User: What surface does this minibinder cover on its target, ATP synthase subunit delta from Oscillospiraceae?

Target: MAELAEKIYGDALFQSALEENKLEQVKAELDALTAVFQAEPAFLAMMDSPAMDAGDKQKILKETFAGSVEEILYNFLRILSDKRRMGLFLSIADQFGALYRQHLGLLEVEAVTAVAMSENQKQKLRDKLSELTGKQILLQNSVDASILGGVILKYNNQEINGSVREKLSALRHQIRGVIA

Starting binder: MKLSEKEVEKLYKKYEEEIKKAKEKFGGDVKEYLEFLAKLLKNLSAEEIMIVAKVLKEIKKNQ

Computed backbone of the complex, before any changes:
């Protein structure tokens, strides 16, 4: 139920931002608020506390964010506060982020290697993955010295059509020659 | 509007000084400190708020 609510709120905020042609602005503002709330978690805890009067919560939101963030996001924060769901903010922002990356056609890929990849190697891998998938690649490299060799590619979308899956498998063999 | 690198550095130093001073003044009173933070964020753009977040993370890292 809580997980479903997070998706509903995240999807609604995303659709509203998209329809108003404010997607980039709202994304940037969400990232900034997420960073603050992660650095000072007591902020969300206070805003979600039943001990604080609803009027005081609305006053703080108005004085802090009205005129600073897009109206869509400001109104969204007011709704979350009124529904006593400010505690879901970080999860809602995560859902928005996932939809945002899908909208841009981004593919997140983790490359697990025995030795850290150079920036040149990372760029070659990004280029090859982009060529094969038709997507913009967000690449992260993780080191696991215990692997037998080569590259293990992990993607956030596990279900890819068979043709793309075969191309990615073949790419792994090609990457062995570049990296190893 | 995007801030220049010089403007970012100036704001970072400003927020760092203000936040350190507030932590010293309000160190045992979470409510007063959070009221300070809310006031600090007033009328800031997303880019400026991100600078505040960076300062907060750096101060916390050095504690």
């Amino acid at each position: 139920m809580a997980e479903l609510a997070e998706k509903i709120y995240g999807d609604a905020l995303f659709q509203s931002a998209l329809e108003e042609n404010k997607l980039e602005q709202v994304k940037a503002e969400l990232d900034a608020l997420t960073a603050v709330f992660q650095a000072e978690p007591a902020f969300l805890a206070m805003m979600d506390s039943p001990a604080m009067d609803a009027g005081d919560k609305q006053k703080i939101l108005k004085e802090t964010f009205a005129g600073s963030v897009e109206e869509i996001l400001y109104n969204f924060l007011r709704i979350l506060s009124d529904k006593r769901r400010m505690g879901l903010f970080l999860s809602i922002a995560d859902q928005f982020g996932a939809l945002y990356r899908q909208h841009l056609g981004l593919l997140e890929v983790e490359a697990v290697t025995a030795v850290a990849m150079s920036e040149n190697q990372k760029q070659k891998l990004r280029d090859k993955l982009s060529e094969l998938t038709g997507k913009q690649i967000l690449l992260q490299n993780s080191v696991d010295a215990s692997i037998l060799g080569g590259v293990i590619l992990k993607y956030n979308n596990q279900e890819i059509n068979g043709s793309v899956r075969e191309k990615l498998s073949a790419l792994r063999h090609q990457i062995r020659g570049v990296i190893a | 509007m995007k801030l220049s690198e010089k403007e970012v550095e100036k704001l970072y130093k400003k927020y760092e000084e203000e936040i350190k001073k507030a932590k010293e003044k309000f160190g045992g009173d979470v409510k007063e400190y959070l009221e300070f933070l809310a006031k600090l964020l007033k009328n800031l753009s997303a880019e400026e708020i991100m600078i505040v977040a960076k300062v907060l993370k750096e101060i916390k890292k050095n504690q």

Model: It covers a mostly helical patch, with nonpolar target residues such as Ala32, Val36, Phe43 and Met46 bordered by polar Glu40, Thr64 and Ser68. The binder uses its second and third helices and their connecting loop. All structures and binding effects here, however plausible, are predictions rather than measurements.

User: How does the candidate with L41K, K42R and A46M fare?

Model: Predicted binding is much weaker. Binder Leu41 originally rests against target Thr64, and Ala46 against target Glu29. Added charge or bulk may disturb those fits, but the candidate cannot be placed reliably.

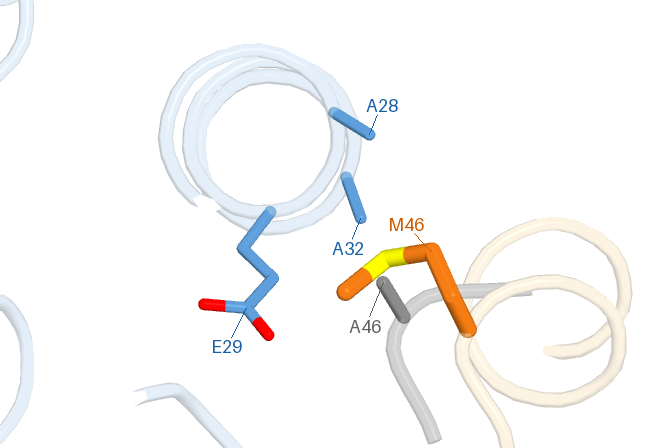
A46M near target Ala28, Glu29 and Ala32, with the old side chain gray, the new orange and target residues blue. Throughout, dashed lines are the polar contacts of just the one model drawn; the description keeps to bonds found in a majority of the models.

User: And K42R alone, in the loop?

Model: Computed binding goes up, making this the running best. Arginine, like lysine, only grazes target Glu63, Thr64 and Ser68, so the contacts don't explain the gain.

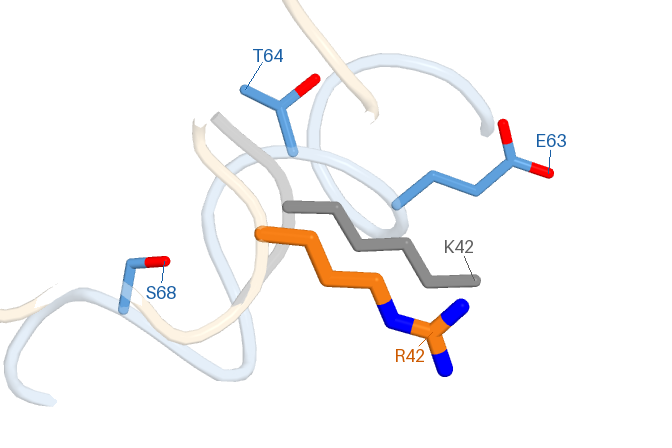
K42R beside target Glu63, Thr64 and Ser68.

User: What about L44V, A46V and M50I?

Model: They are predicted to diminish binding, and the placement becomes uncertain. The original residues meet target Ser68, Ala28/Glu29 and Asp31/Ala32/Ala35, respectively. All three replacements branch close to the backbone, which may fit poorly.

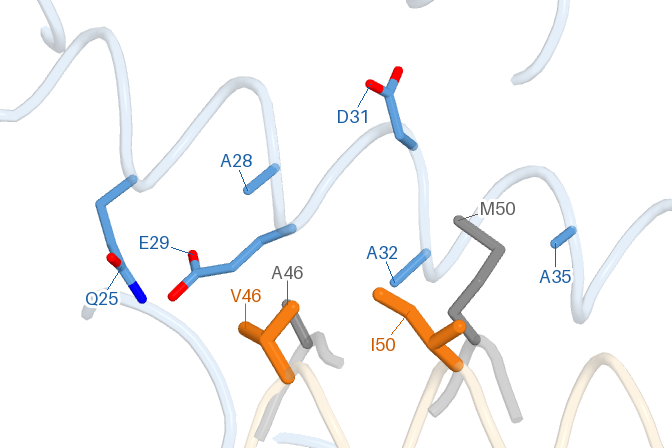
A46V and M50I near target Glu29, Ala32 and Ala35.

User: What does A38N do in the second helix?

Model: It is predicted to boost binding and joins the running best. Alanine touches target Thr64 in the preceding design, while asparagine reaches target Phe43. Binder Arg42 also gains a salt bridge to target Glu63, which may contribute.

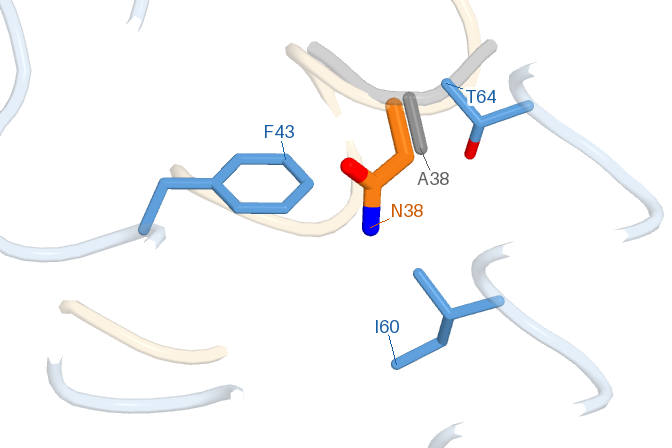
A38N among target Phe43, Ile60 and Thr64.

User: And L44G, in the loop?

Model: Computed binding drops sharply, with no dependable arrangement. Binder Leu44 makes a backbone hydrogen bond to target Ser68. Glycine could too, but losing the side chain may loosen the loop.

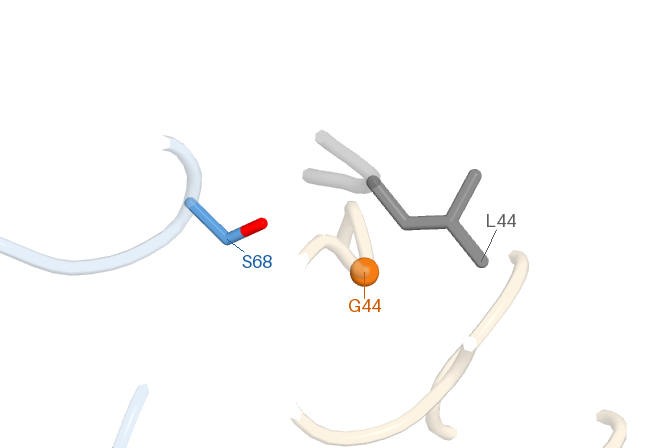
L44G laid onto the earlier pose, near target Ser68.

User: How about L34R, L44V and A46I?

Model: Predicted binding is far weaker, and the new contacts are uncertain. Binder Leu34 lies against target Ala42, Phe43 and Met46, nonpolar surroundings that probably disfavor arginine. The other substitutions could also be responsible.

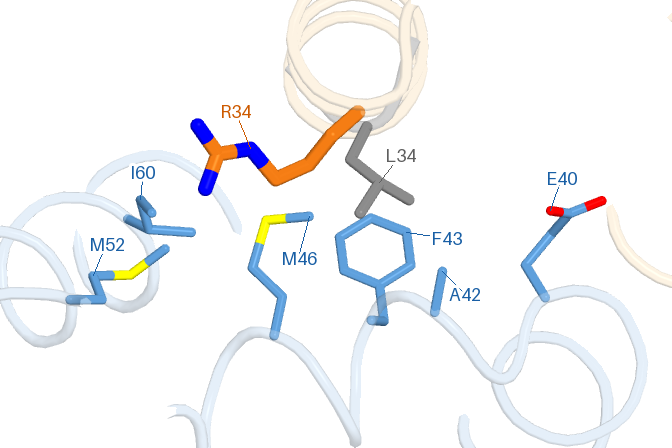
L34R near target Ala42, Phe43 and Met46.

User: What happens with L37H and L44I?

Model: The pair is predicted to be very harmful, leaving no trustworthy placement. Histidine may lose binder Leu37's fit against target Glu40, or isoleucine may distort the loop beside target Ser68.

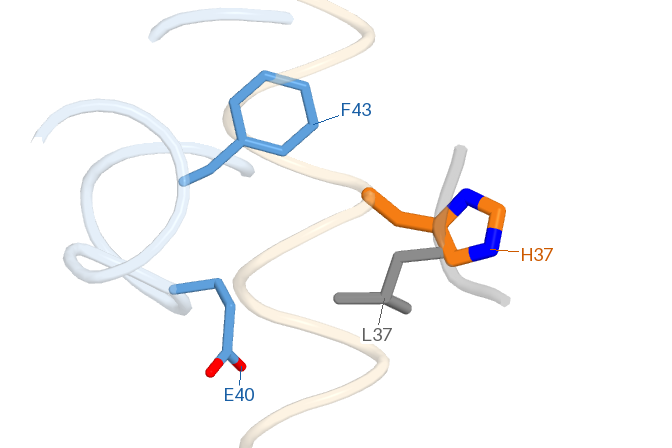
L37H laid onto the earlier pose, near target Glu40 and Phe43.

User: And Y33Q, L37A and I49S?

Model: Computed binding falls steeply, and the docking is unresolved. Binder Tyr33 and Leu37 cover target Glu40, and Ile49 covers target Ala32. Smaller or more polar replacements plausibly remove too much nonpolar surface.

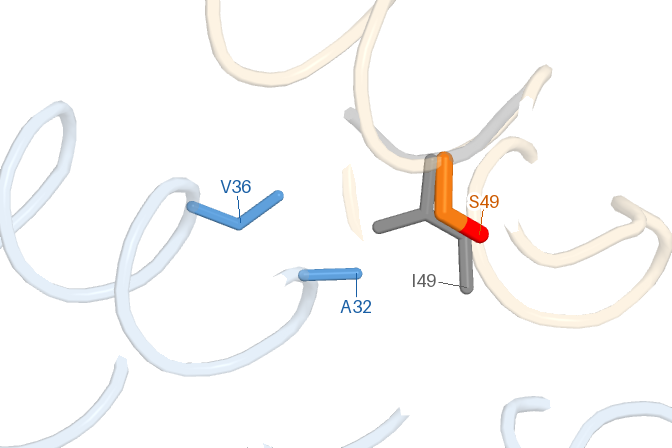
I49S laid onto the earlier pose, near target Ala32 and Val36.

User: What about R42L?

Model: It is predicted to diminish binding greatly. No reliable arrangement emerges, but leucine cannot reproduce binder Arg42's salt bridge to target Glu63, a possible reason.

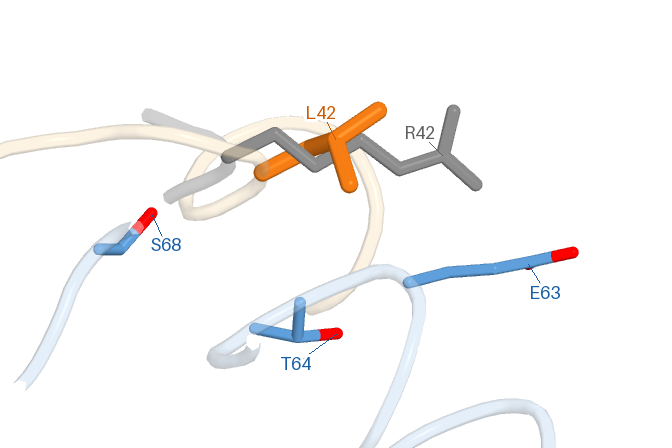
R42L beside target Glu63, Thr64 and Ser68.

User: How do N38I, R42K and K60E fare?

Model: Predicted binding is much weaker. Binder Ile38 keeps target Phe43 and adds Ile60, but Lys42 loses the salt bridge, and Glu60 loses lysine's hydrogen bond to the backbone of target Ala39. Binder Ala46 also leaves target Ala28. These losses may outweigh the added contact.

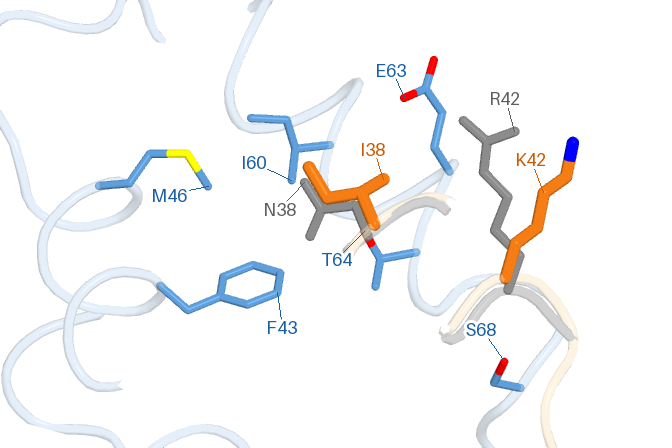
N38I and R42K near target Phe43, Ile60 and Glu63.

User: And L44I with A53V?

Model: Computed binding goes far down, without a credible placement. Binder Ala53, in the third helix, nestles against target Ala35 and Val36, where valine may be crowded. Isoleucine could also unsettle the loop.

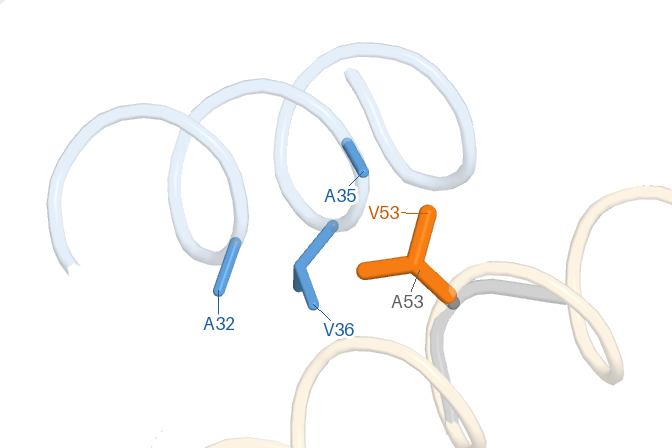
A53V laid onto the earlier pose, near target Ala32, Ala35 and Val36.

User: What about L44M with I49M?

Model: Predicted binding is stronger, and both enter the running best. Binder Met44 keeps the backbone bond to target Ser68, while Met49 retains target Ala32 and adds Leu33. Flexible, unbranched nonpolar chains may fit better, though neither substitution is isolated.

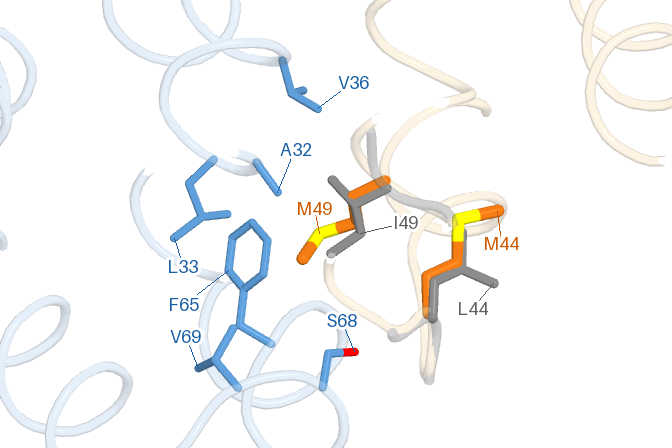
I49M and L44M near target Ala32, Leu33 and Ser68.

User: And Y33F, in the second helix?

Model: It is predicted to be harmless but no improvement, so tyrosine stays. Phenylalanine only brushes target Glu40, which tyrosine leans on, suggesting that this contact matters little here.

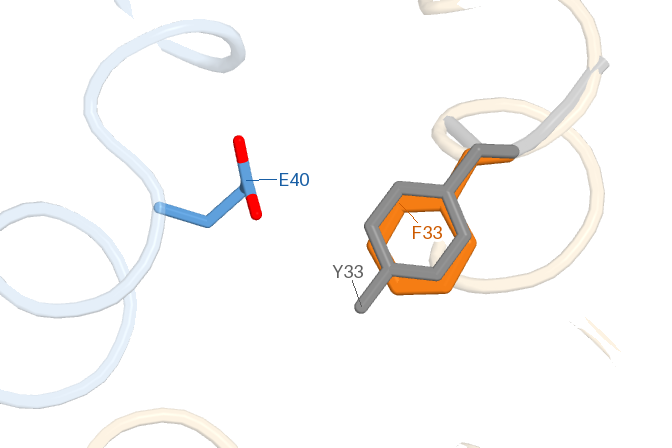
Y33F beside target Glu40.

User: How about L34P, L41I and M49Q?

Model: Computed binding plunges, and the interface cannot be modelled with confidence. Proline may break the binder helix facing target Phe43 and Met46. The others alter residues covering target Phe43/Thr64 and Ala32/Leu33, so the cause is unclear.

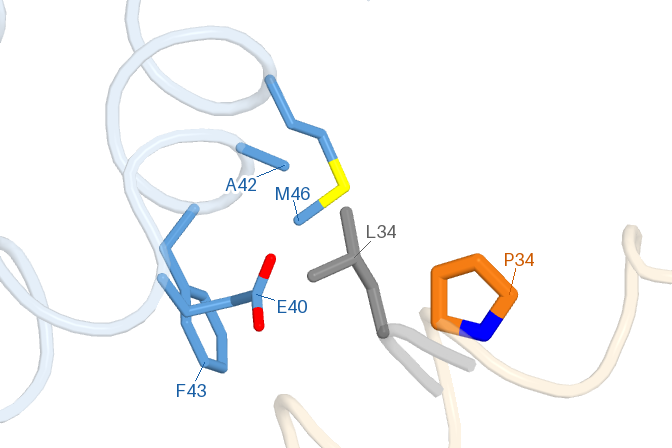
L34P laid onto the earlier pose, near target Ala42, Phe43 and Met46.

User: What do R42Q and A53R do?

Model: They are predicted to be very harmful, with the binder's position uncertain. Glutamine removes the charge facing target Glu63, and arginine may be too large beside target Ala35 and Val36.

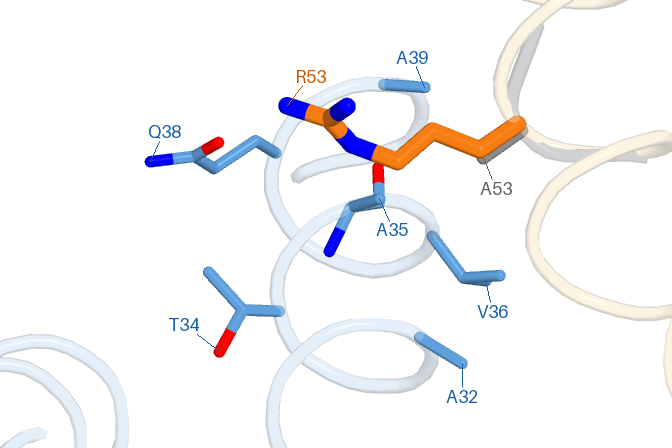
A53R laid onto the earlier pose, near target Ala35, Val36 and Ala39.

User: And L34F, N38M and N43G?

Model: Computed binding goes up, giving a new running best. Binder Phe34 trades target Ala42 for Met47, Met52 and Ile60 while keeping Phe43 and Met46. Binder Met38 extends beyond target Phe43 to Ile60, Thr64 and Phe65. Fuller nonpolar coverage plausibly helps, though the credit cannot be divided.

The loop's backbone bonds to target Ser68 give way to one between binder Gly43 and target Thr64, which binder Leu41 no longer touches. Binder Tyr33 gains a hydrogen bond to target Glu40, and Lys31 meets target Met46.

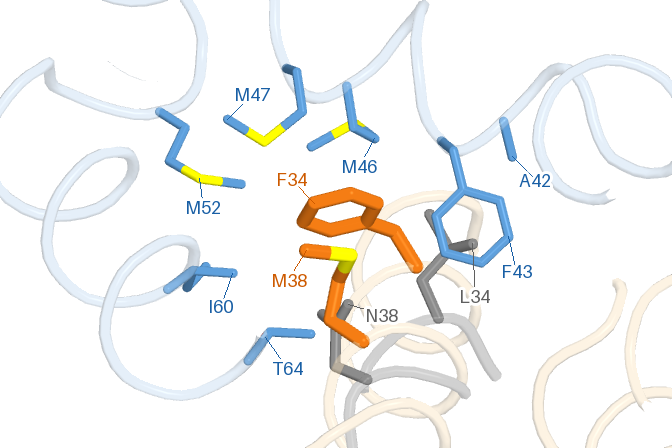
L34F and N38M among target Phe43, Met46, Met47, Met52, Ile60 and Thr64.

User: What about L41F with L56V?

Model: Predicted binding is far weaker. Binder residue 41 moves from target Phe43 to Val36, while Val56 still meets target Ala39 and Glu40. The hydrogen bonds from binder Tyr33 and Gly43 vanish, as does Leu37's contact with target Glu40, suggesting a shifted interface.

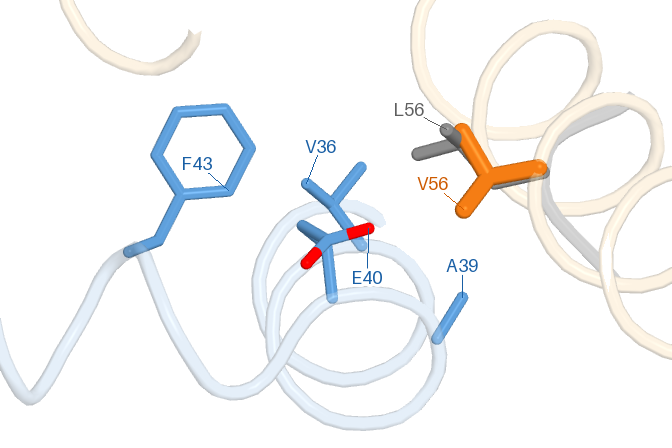
L56V near target Val36, Ala39 and Glu40.

User: And L41W with M50I?

Model: Computed binding goes down sharply. Binder Trp41 keeps target Phe43 and adds Val36, Phe37 and Thr64, but Ile50 loses target Ala35. Despite some gains elsewhere, binder Lys31, Phe34 and Leu37 lose target Met46, Met52 and Phe43, respectively. The bulky ring may displace its neighbors, though M50I could contribute.

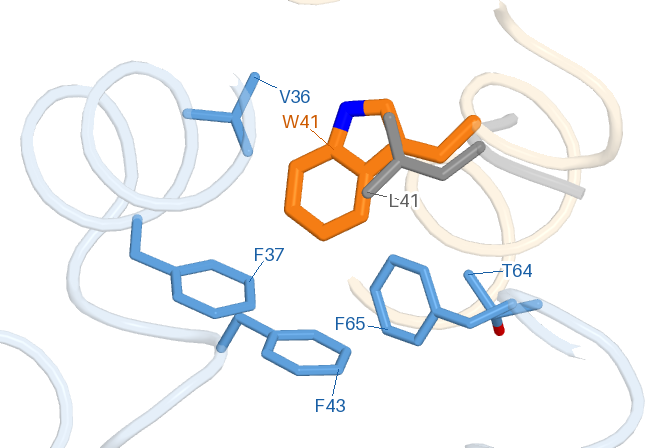
L41W among target Val36, Phe37, Phe43, Thr64 and Phe65.

User: Which design is best overall?

Model: The one carrying L34F, A38M, K42R, N43G, L44M and I49M relative to the start. Its predicted binding is much stronger, and its interface is confidently modelled.

Final binder: MKLSEKEVEKLYKKYEEEIKKAKEKFGGDVKEYFEFLMKLLRGMSAEEMMIVAKVLKEIKKNQ

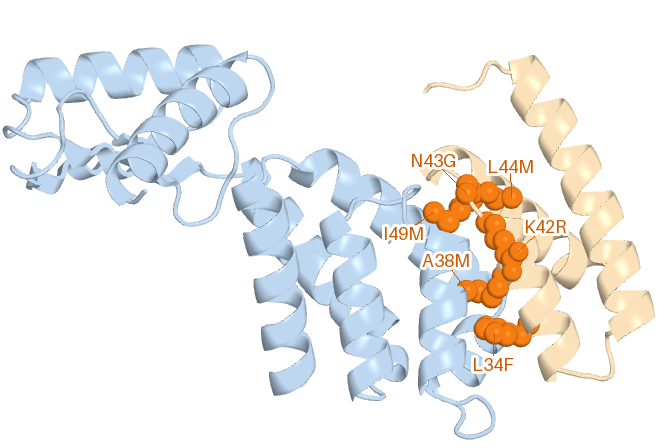
The final complex, with the target pale blue, the binder pale orange and side chains that differ from the start as orange spheres.

User: What does this target want from a binder?

Model: The predictions favor large nonpolar side chains at binder positions 34 and 38, covering the patch around target Phe43 and Ile60, with leucines alongside at 37 and 41. In the loop, they favor Arg42 facing target Glu63, Gly43 bonding to the backbone of target Thr64, and leucine or methionine at 44.

On the third helix, the favored design sets small Ala46 and Ala53 and flexible Met49 and Met50 against the target helix spanning Ala28 to Val36. Binder Leu56 and Lys60 meet target Ala39, while position 33 tolerates tyrosine or phenylalanine where tested.

The predictions argue against leucine at 42 and glycine at 44. Less certainly, because these substitutions come in groups, they discourage charge or proline at 34, aromatic rings at 41, valine or isoleucine at 44, isoleucine at 50, and added bulk at 46 or 53.